The target is a gluconate 2-dehydrogenase subunit 3 family protein.

Target sequence: MPVSWSAIGTLAAVALGAWAVRRVWWGYPPAPPDAKVLSRREIAFLAAAADATYPSGGPVPPSGSEAGVPSYADRYVAAVPPGTGLLMRLLFFLVEHATLAFPAPGRGGRRRFSSLSPDQRGAVLEAWGTSSWFPRRLVFSSLRAILTMGYFADPVVLRALDLAPRAIETPVVEADLLYPPIGAPRDAIRHRPGDLSPIGGAPVGPGAPLHPAYREPAS

Starting minibinder sequence: SKRAEERLKLVSEVVDELIRRYGLSPDDQFELHLFALFVAQEANNSGISDQEVILFIKAFAKFLKR

In silico complex, binder last:
């Protein structure tokens, strides 16, 4: 049976289309229910990239995905101008699929980034960051900046670094009530004795309690 | 704008101090500068406060020194 060049071309186009659909769209886990803007594919990429950049069990215990980096990125894209958000989403797609041109070492190194093993993901990110080609390093630095903002937004991470903010109290003292600001007339004093802060308010210091947003939940 | 310039100056001073304090390698200095620039620019777009910008820079620098 003779096979026409037209039939060969049609079959090749269908096979390429099926492969592209499978690579780009299939096999991703469901998006979390709280996802606002990012697709399940972008969230899967961000989880993989965050875990490769900030692995669990390192000097700071949570991994990037455990610290909520994909959720942070979702909120961030929702908040920025649409053009900026599109560029960020294109950045995610670029790195997810650039393994076709810049493969990971080892078996299956041309699979999409989120399908690579943890060691392969680390090798891919290192290769981007150490490339002699400046645009490739710029892509890596941009991706790392996004992941890093998300990682250090997590209260668990900030507590582990001893950088979680402290609560602040500022007492009103009697001198503030008796002396108006420089330049105000003396009769501008309008405060009452009940406006005074309680005696014994402590200044904020290294032992002060953490800001409420950064405290561990009670249980 | 004048506020953006003041933020960038503050960020630059914090980065230089952290580089000196931690003795960061040239590659880590480059990464910290790029990150700091990125976060400072994003404060214009996303409402990140100057305090949050400094906190992110300090956290990244402390992570890099390991």

Every structure and every effect on binding described here is computed, so each is a plausible estimate and none is a measurement.

## Phe35→Ile + Phe38→Met

Does Phe35→Ile + Phe38→Met weaken the interaction between the starting binder and the target? Yes, the predicted interaction is far weaker. Both phenylalanines lie on the binder's second helix, where Phe35 rests against the target's Ala145, Thr148 and Met149, and Phe38 against its Ser142, Ala145, Ile146 and Met149. The mutant cannot be placed reliably on the target. Broad rings may cover this patch better than aliphatic chains, though either mutation could be responsible. The starting design remains the incumbent, the best design so far and the basis for the next mutant.

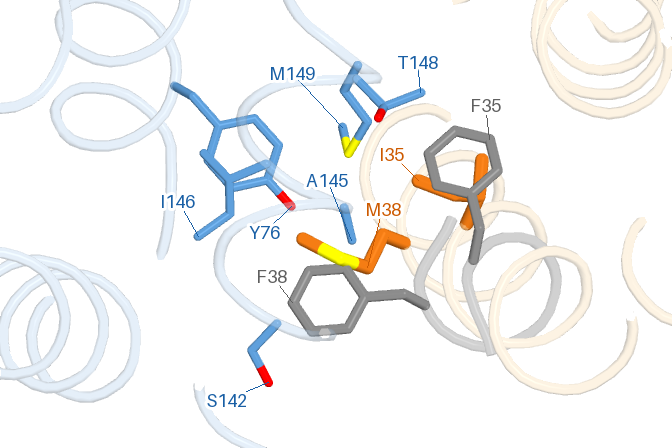
Phe35→Ile and Phe38→Met, with old side chains in gray, new ones in orange, and target residues including Ala145, Thr148 and Met149 in blue. The close-ups each come from a single predicted structure, whose polar contacts are dashed; a bond that most other predictions lack is treated as absent in the text.

## Leu55→Met + Phe63→Glu

True or false: compared with the incumbent, Leu55→Met + Phe63→Glu changes binding very little? False; predicted binding deteriorates sharply. On the binder's third helix, Leu55 meets the target's Leu158, Leu163 and Pro165, while Phe63 meets its Tyr54 and Phe152. The mutant has no dependable bound arrangement and is dropped. Putting a carboxylate against aromatic rings is a likely cost, but its effect cannot be separated from that of the methionine.

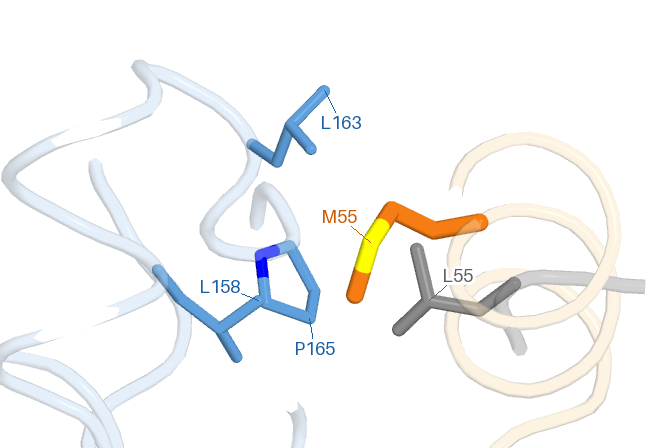
Leu55→Met beside target residues Leu158, Leu163 and Pro165.

## Phe60→Tyr

How does the Phe60→Tyr mutant stack up against the incumbent on binding? The two are roughly level in the prediction. This third-helix phenylalanine touches the target's Arg144, Thr148 and Phe152, and tyrosine keeps the contacts with Thr148 and Phe152. The ring seems to do the useful work, with the hydroxyl adding little. Phe60 stays.

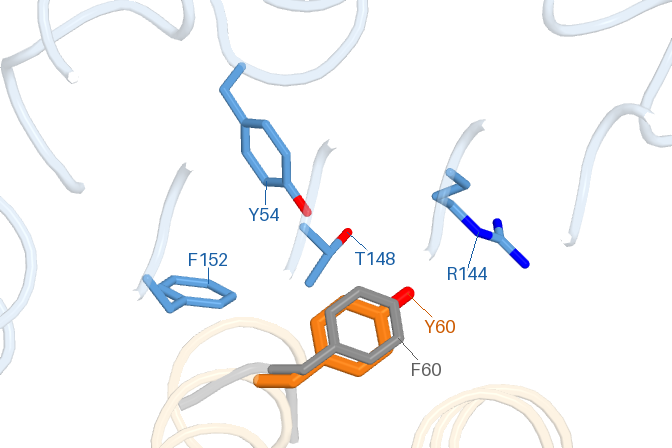
Phe60→Tyr with the target's Tyr54, Arg144, Thr148 and Phe152.

## Phe56→Tyr

Is binding impaired by Phe56→Tyr? Yes, it is predicted to suffer. Phe56, also on the third helix, nestles against the target's Met149, Phe152 and Ala153, and with tyrosine there the binder's placement becomes uncertain. The same hydroxyl that is tolerated a turn away probably lacks room or a hydrogen-bond partner in this nonpolar spot. Phe56 is retained.

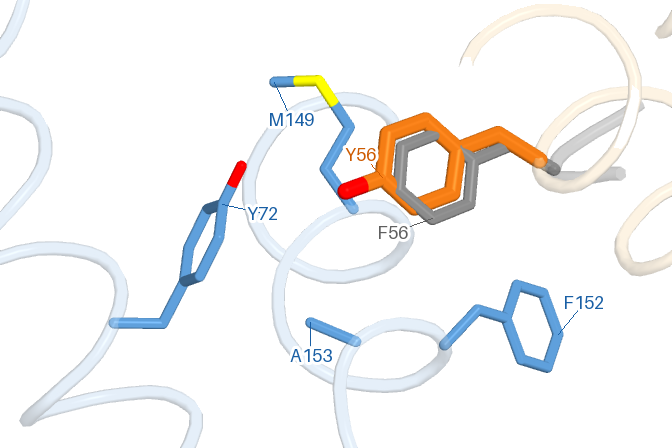
Phe56→Tyr among target residues Tyr72, Met149, Phe152 and Ala153.

## Glu42→Ala

Does Glu42→Ala loosen the binder's hold on the target? No, the modelled interaction tightens greatly. Glu42, on the second helix, leans on the target's Tyr76 and forms a hydrogen bond with it. Alanine gives up that bond but touches both Tyr76 and the target's Met149. Elsewhere, binder Ile48 gains contact with target Tyr76, and binder Phe56 with target Tyr72.

A small nonpolar side chain apparently lets the surfaces settle together, and a hydrogen bond may not repay the cost of stripping water from a charge. This mutant becomes the incumbent.

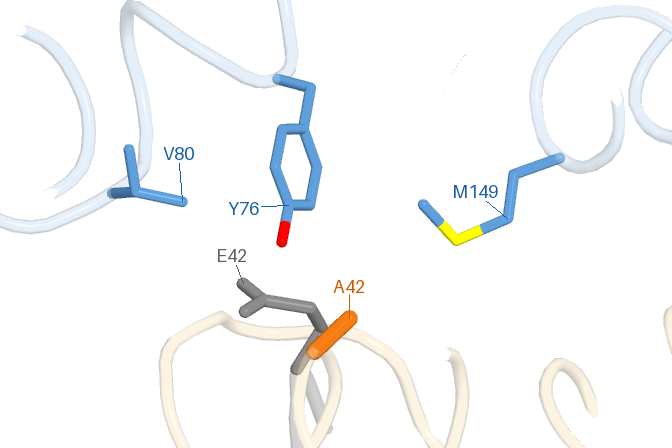
Glu42→Ala near the target's Tyr76, Val80 and Met149.

## Ala59→Asn

Is it true that Ala59→Asn makes little difference to binding? No; computed binding is far worse. Ala59 sits on the third helix against the target's Phe152. Asparagine keeps that contact, reaches target Leu163 and bonds to its backbone, but the binder shifts. New contacts form, including one from binder Phe30 to target Phe134 and a hydrogen bond from binder Glu31 to target Ser141. Meanwhile, the binder's Ala42, Ile48 and Leu55 lose the target's Met149, Tyr76 and Leu158, respectively. The larger polar side chain seems to displace packing worth more than the new bonds, and Ala59 stays.

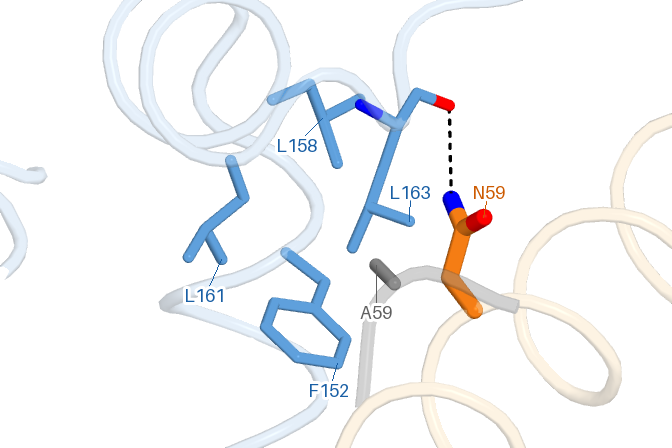
Ala59→Asn with target residues Phe152, Leu158, Leu161 and Leu163.

## Phe35→Leu + Arg66→Met

Where does Phe35→Leu + Arg66→Met stand relative to the incumbent? It falls behind on predicted binding. Leu35 still touches the target's Ala145 and Thr148 but no longer its Met149. At the binder's tail, Met66 keeps arginine's contact with target Pro59 and adds the neighboring Val60. Binder Phe38 gains target Ser141, while binder Phe56 loses target Tyr72. Leucine's shorter reach is a plausible cause, although it is not tested alone. Neither mutation is kept.

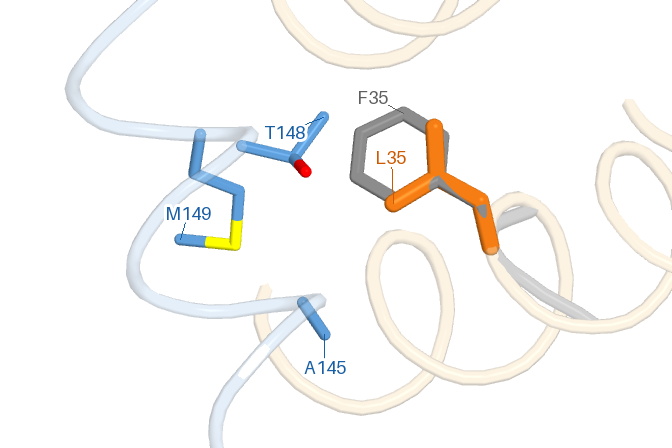
Phe35→Leu beside the target's Ala145, Thr148 and Met149.

## Leu34→Val + Val53→Ala

Does binding suffer with Leu34→Val + Val53→Ala? Not at all; it is predicted to improve. Position 34, on the binder's second helix, only grazes the target's Ser141 with either side chain, and position 53, on the third, has no lasting target contact before or after. Binder Phe38 picks up Ser141. Trimming these side chains might adjust how the helices sit, but the contacts give no firm explanation. Both mutations pass into the new incumbent.

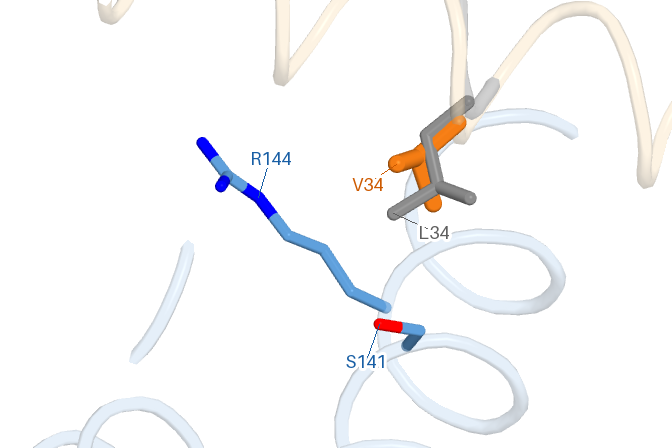
Leu34→Val with target residues Ser141 and Arg144.

## Phe30→Leu + Arg66→Gln

Does Phe30→Leu + Arg66→Gln weaken the interaction? No, it is computed to tighten. Neither residue at position 30, on the binder's second helix, touches the target consistently. At the tail, Arg66 lies against the target's Pro59, whereas Gln66 merely brushes its Pro59 and Leu161. These contacts do not account for the gain, and neither mutation can take sole credit. The pair is carried forward.

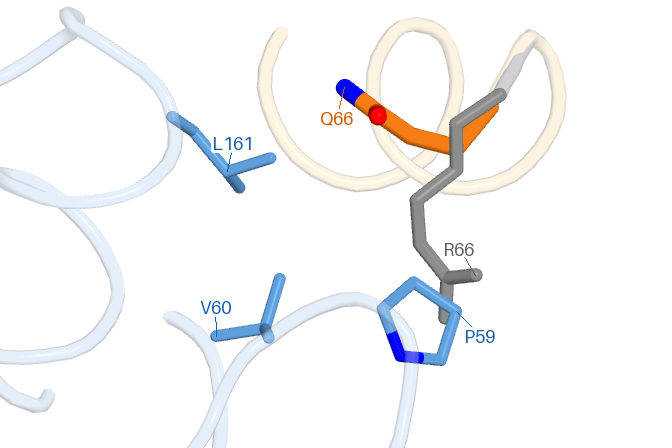
Arg66→Gln near the target's Pro59, Val60 and Leu161.

## Ala42→Met

True or false: Ala42→Met leaves binding much as it is in the incumbent? False; modelled binding declines. Methionine touches the same target residues as alanine, Tyr76 and Met149, and binder Gln66 settles onto target Pro59. Since alanine outperforms both charged glutamate and nonpolar methionine, small size appears to matter at this second-helix position, beyond simply removing a charge. Ala42 remains.

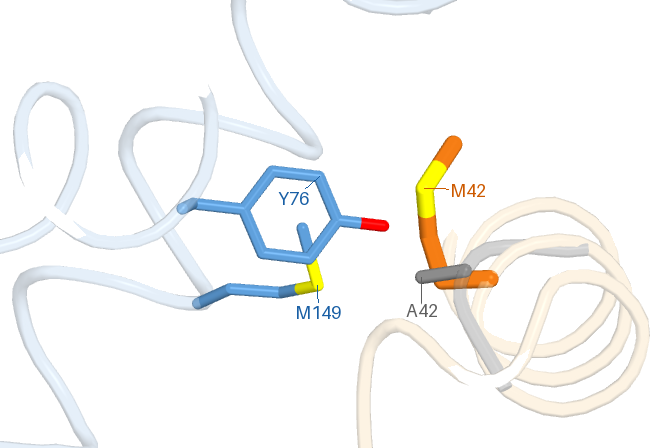
Ala42→Met beside target residues Tyr76 and Met149.

## Gln41→Leu + Ser46→Thr

How does Gln41→Leu + Ser46→Thr compare with the incumbent? It trails in predicted binding. Position 41, on the binder's second helix, makes no regular target contact in either form. In the following loop, Thr46 reaches the target's Tyr76, which serine does not, while binder Ile48 loses its hold on that ring. Threonine may be displacing a better partner, though a cost from Leu41 cannot be excluded. The incumbent stands.

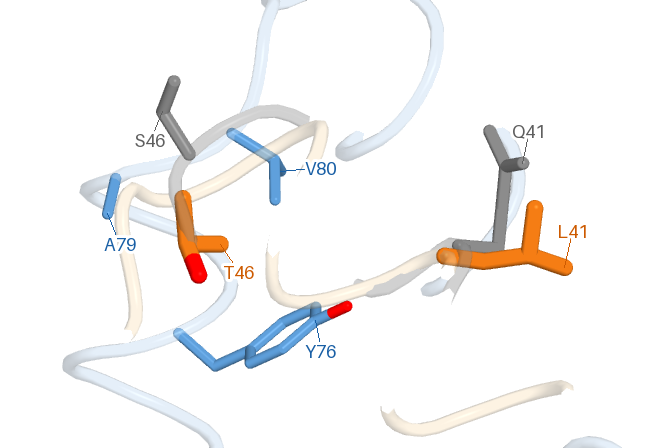
Gln41→Leu and Ser46→Thr with the target's Tyr76, Ala79 and Val80.

## Asn45→Glu + Phe56→His

Is binding harmed by Asn45→Glu + Phe56→His? Yes, severely, according to the prediction. Asn45, on the second helix, skims the target's Val80, Pro81 and Thr84, while glutamate rests on Thr84 and hydrogen-bonds to it. His56 still touches the target's Met149 and Ala153 and bonds to the Met149 backbone, but loses phenylalanine's contacts with target Tyr72 and Phe152. The new polar bonds probably cannot replace that aromatic packing, although Glu45 may share the blame. Both mutations are discarded.

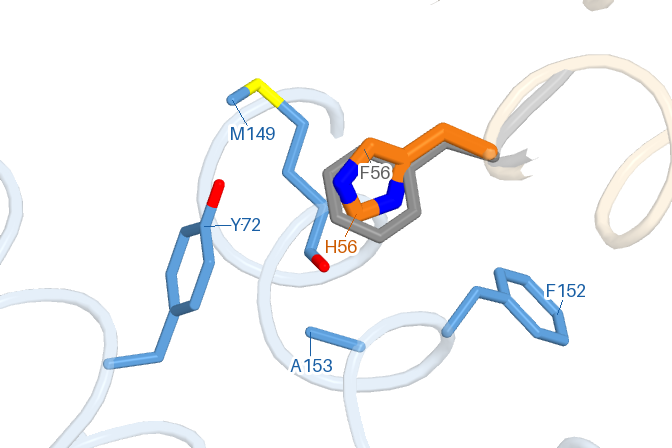
Phe56→His, with the old binder laid onto the new pose, among target residues Tyr72, Met149, Phe152 and Ala153.

## Leu37→Phe

Does Leu37→Phe weaken the binder's grip? No, the computed interaction is essentially unaffected. Neither side chain at this second-helix position keeps contact with the target, so the added ring presumably has nothing there to engage. The incumbent keeps Leu37.

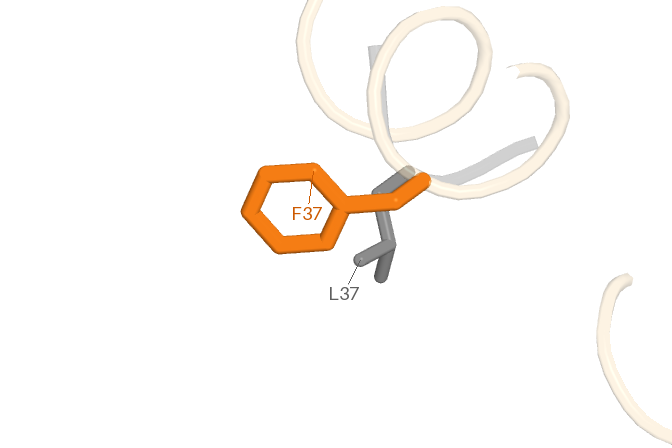
Leu37→Phe, with no target residue close enough to be drawn.

## Ile48→Met + Phe60→Arg

Is it true that Ile48→Met + Phe60→Arg hardly alters binding? No; binding is expected to worsen. From the binder's loop, Ile48 touches the target's Tyr76 and Met149, and methionine holds neither. Arg60 preserves the contacts with target Thr148 and Phe152 and adds a hydrogen bond to target Tyr54, but brings its positive charge close to the target's Arg144. Lost packing and charge repulsion could both contribute. The mutant is set aside.

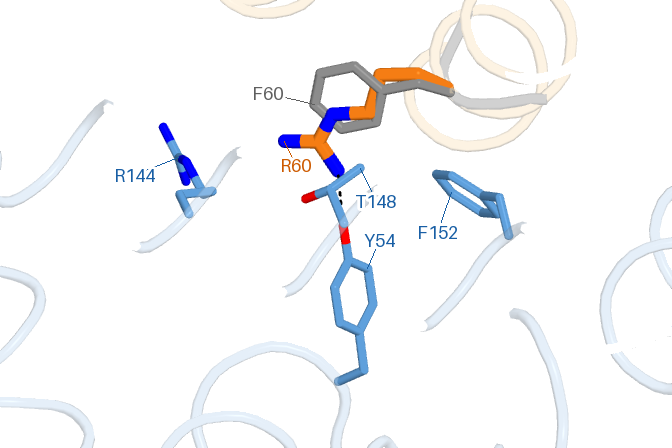
Phe60→Arg with the target's Tyr54, Arg144, Thr148 and Phe152.

## Phe56→Pro

How does Phe56→Pro fare against the incumbent? It comes out behind on modelled binding. Where phenylalanine spans the target's Tyr72, Met149, Phe152 and Ala153, proline only just reaches Phe152, and binder Ile48 also loses target Tyr76. Proline lacks a backbone NH and may disturb the third helix too. Together with the tyrosine and histidine mutants, this suggests that the site suits a large, wholly nonpolar ring. Phe56 stays.

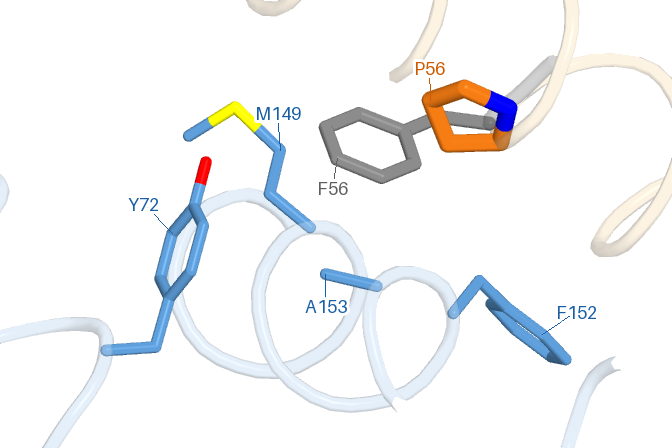
Phe56→Pro among the target's Tyr72, Met149, Phe152 and Ala153.

## Arg3→Glu

Is binding impaired by Arg3→Glu? No, it is predicted to be preserved. Position 3 lies on the binder's first helix and has no persistent target contact with either charge, which probably explains why the reversal matters so little. Arg3 is kept.

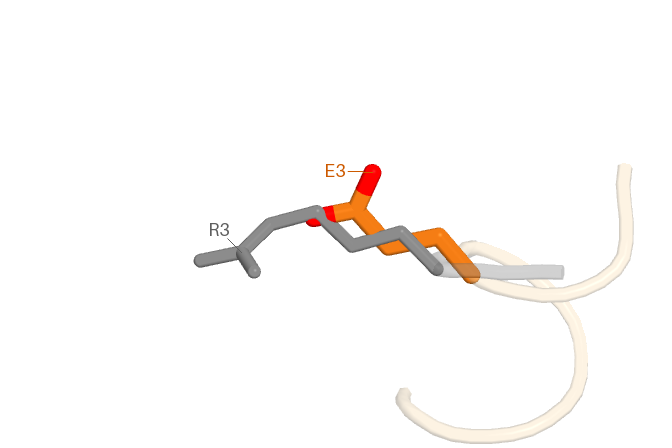
Arg3→Glu, with no target residue near enough to appear.

## What the target wants from a binder

The best design overall carries Phe30→Leu + Leu34→Val + Glu42→Ala + Val53→Ala + Arg66→Gln. It is predicted to bind far better than the starting design, with a confidently modelled interface.

Final sequence: SKRAEERLKLVSEVVDELIRRYGLSPDDQLELHVFALFVAQAANNSGISDQEAILFIKAFAKFLKQ

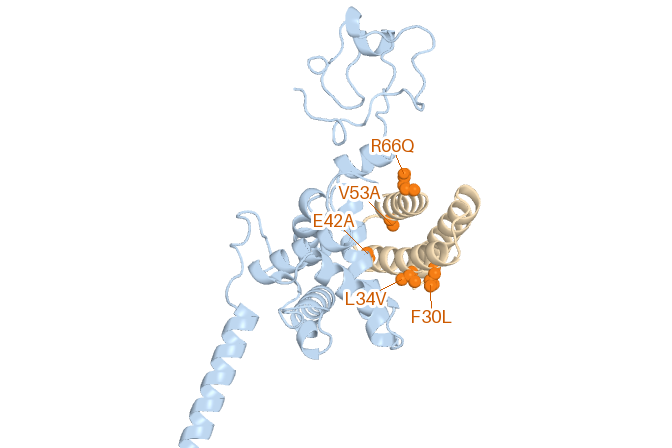
The whole final complex, with the target in pale blue, the binder in pale orange and the side chains that differ from the start as orange spheres.

The predictions favor a largely nonpolar face, built from the binder's second and third helices, around the target's Met149 and Phe152. On the second helix, they favor phenylalanines at 35 and 38 over target Ala145, Val39 against target Met149, and a small alanine at 42, which joins the loop's Ile48 on target Tyr76. On the third, they favor phenylalanine at 56, a compact alanine at 59, phenylalanine or tyrosine at 60, and phenylalanine at 63, all around target Phe152, with Leu55 on target Leu158. The evidence for binder positions 35, 38, 48, 55 and 63 comes only from paired mutations. Binder Glu31 forms a salt bridge with target Arg144, and binder Lys62 bonds to the backbone of target Leu161, though these two, like Val39, are never varied.

The predictions disfavor bulk at binder positions 42 and 59, polarity or proline at 56, and possibly charge at 60 or 63. They also argue against pulling Ile48 away from the target's Tyr76, and against giving up close nonpolar packing for an extra hydrogen bond.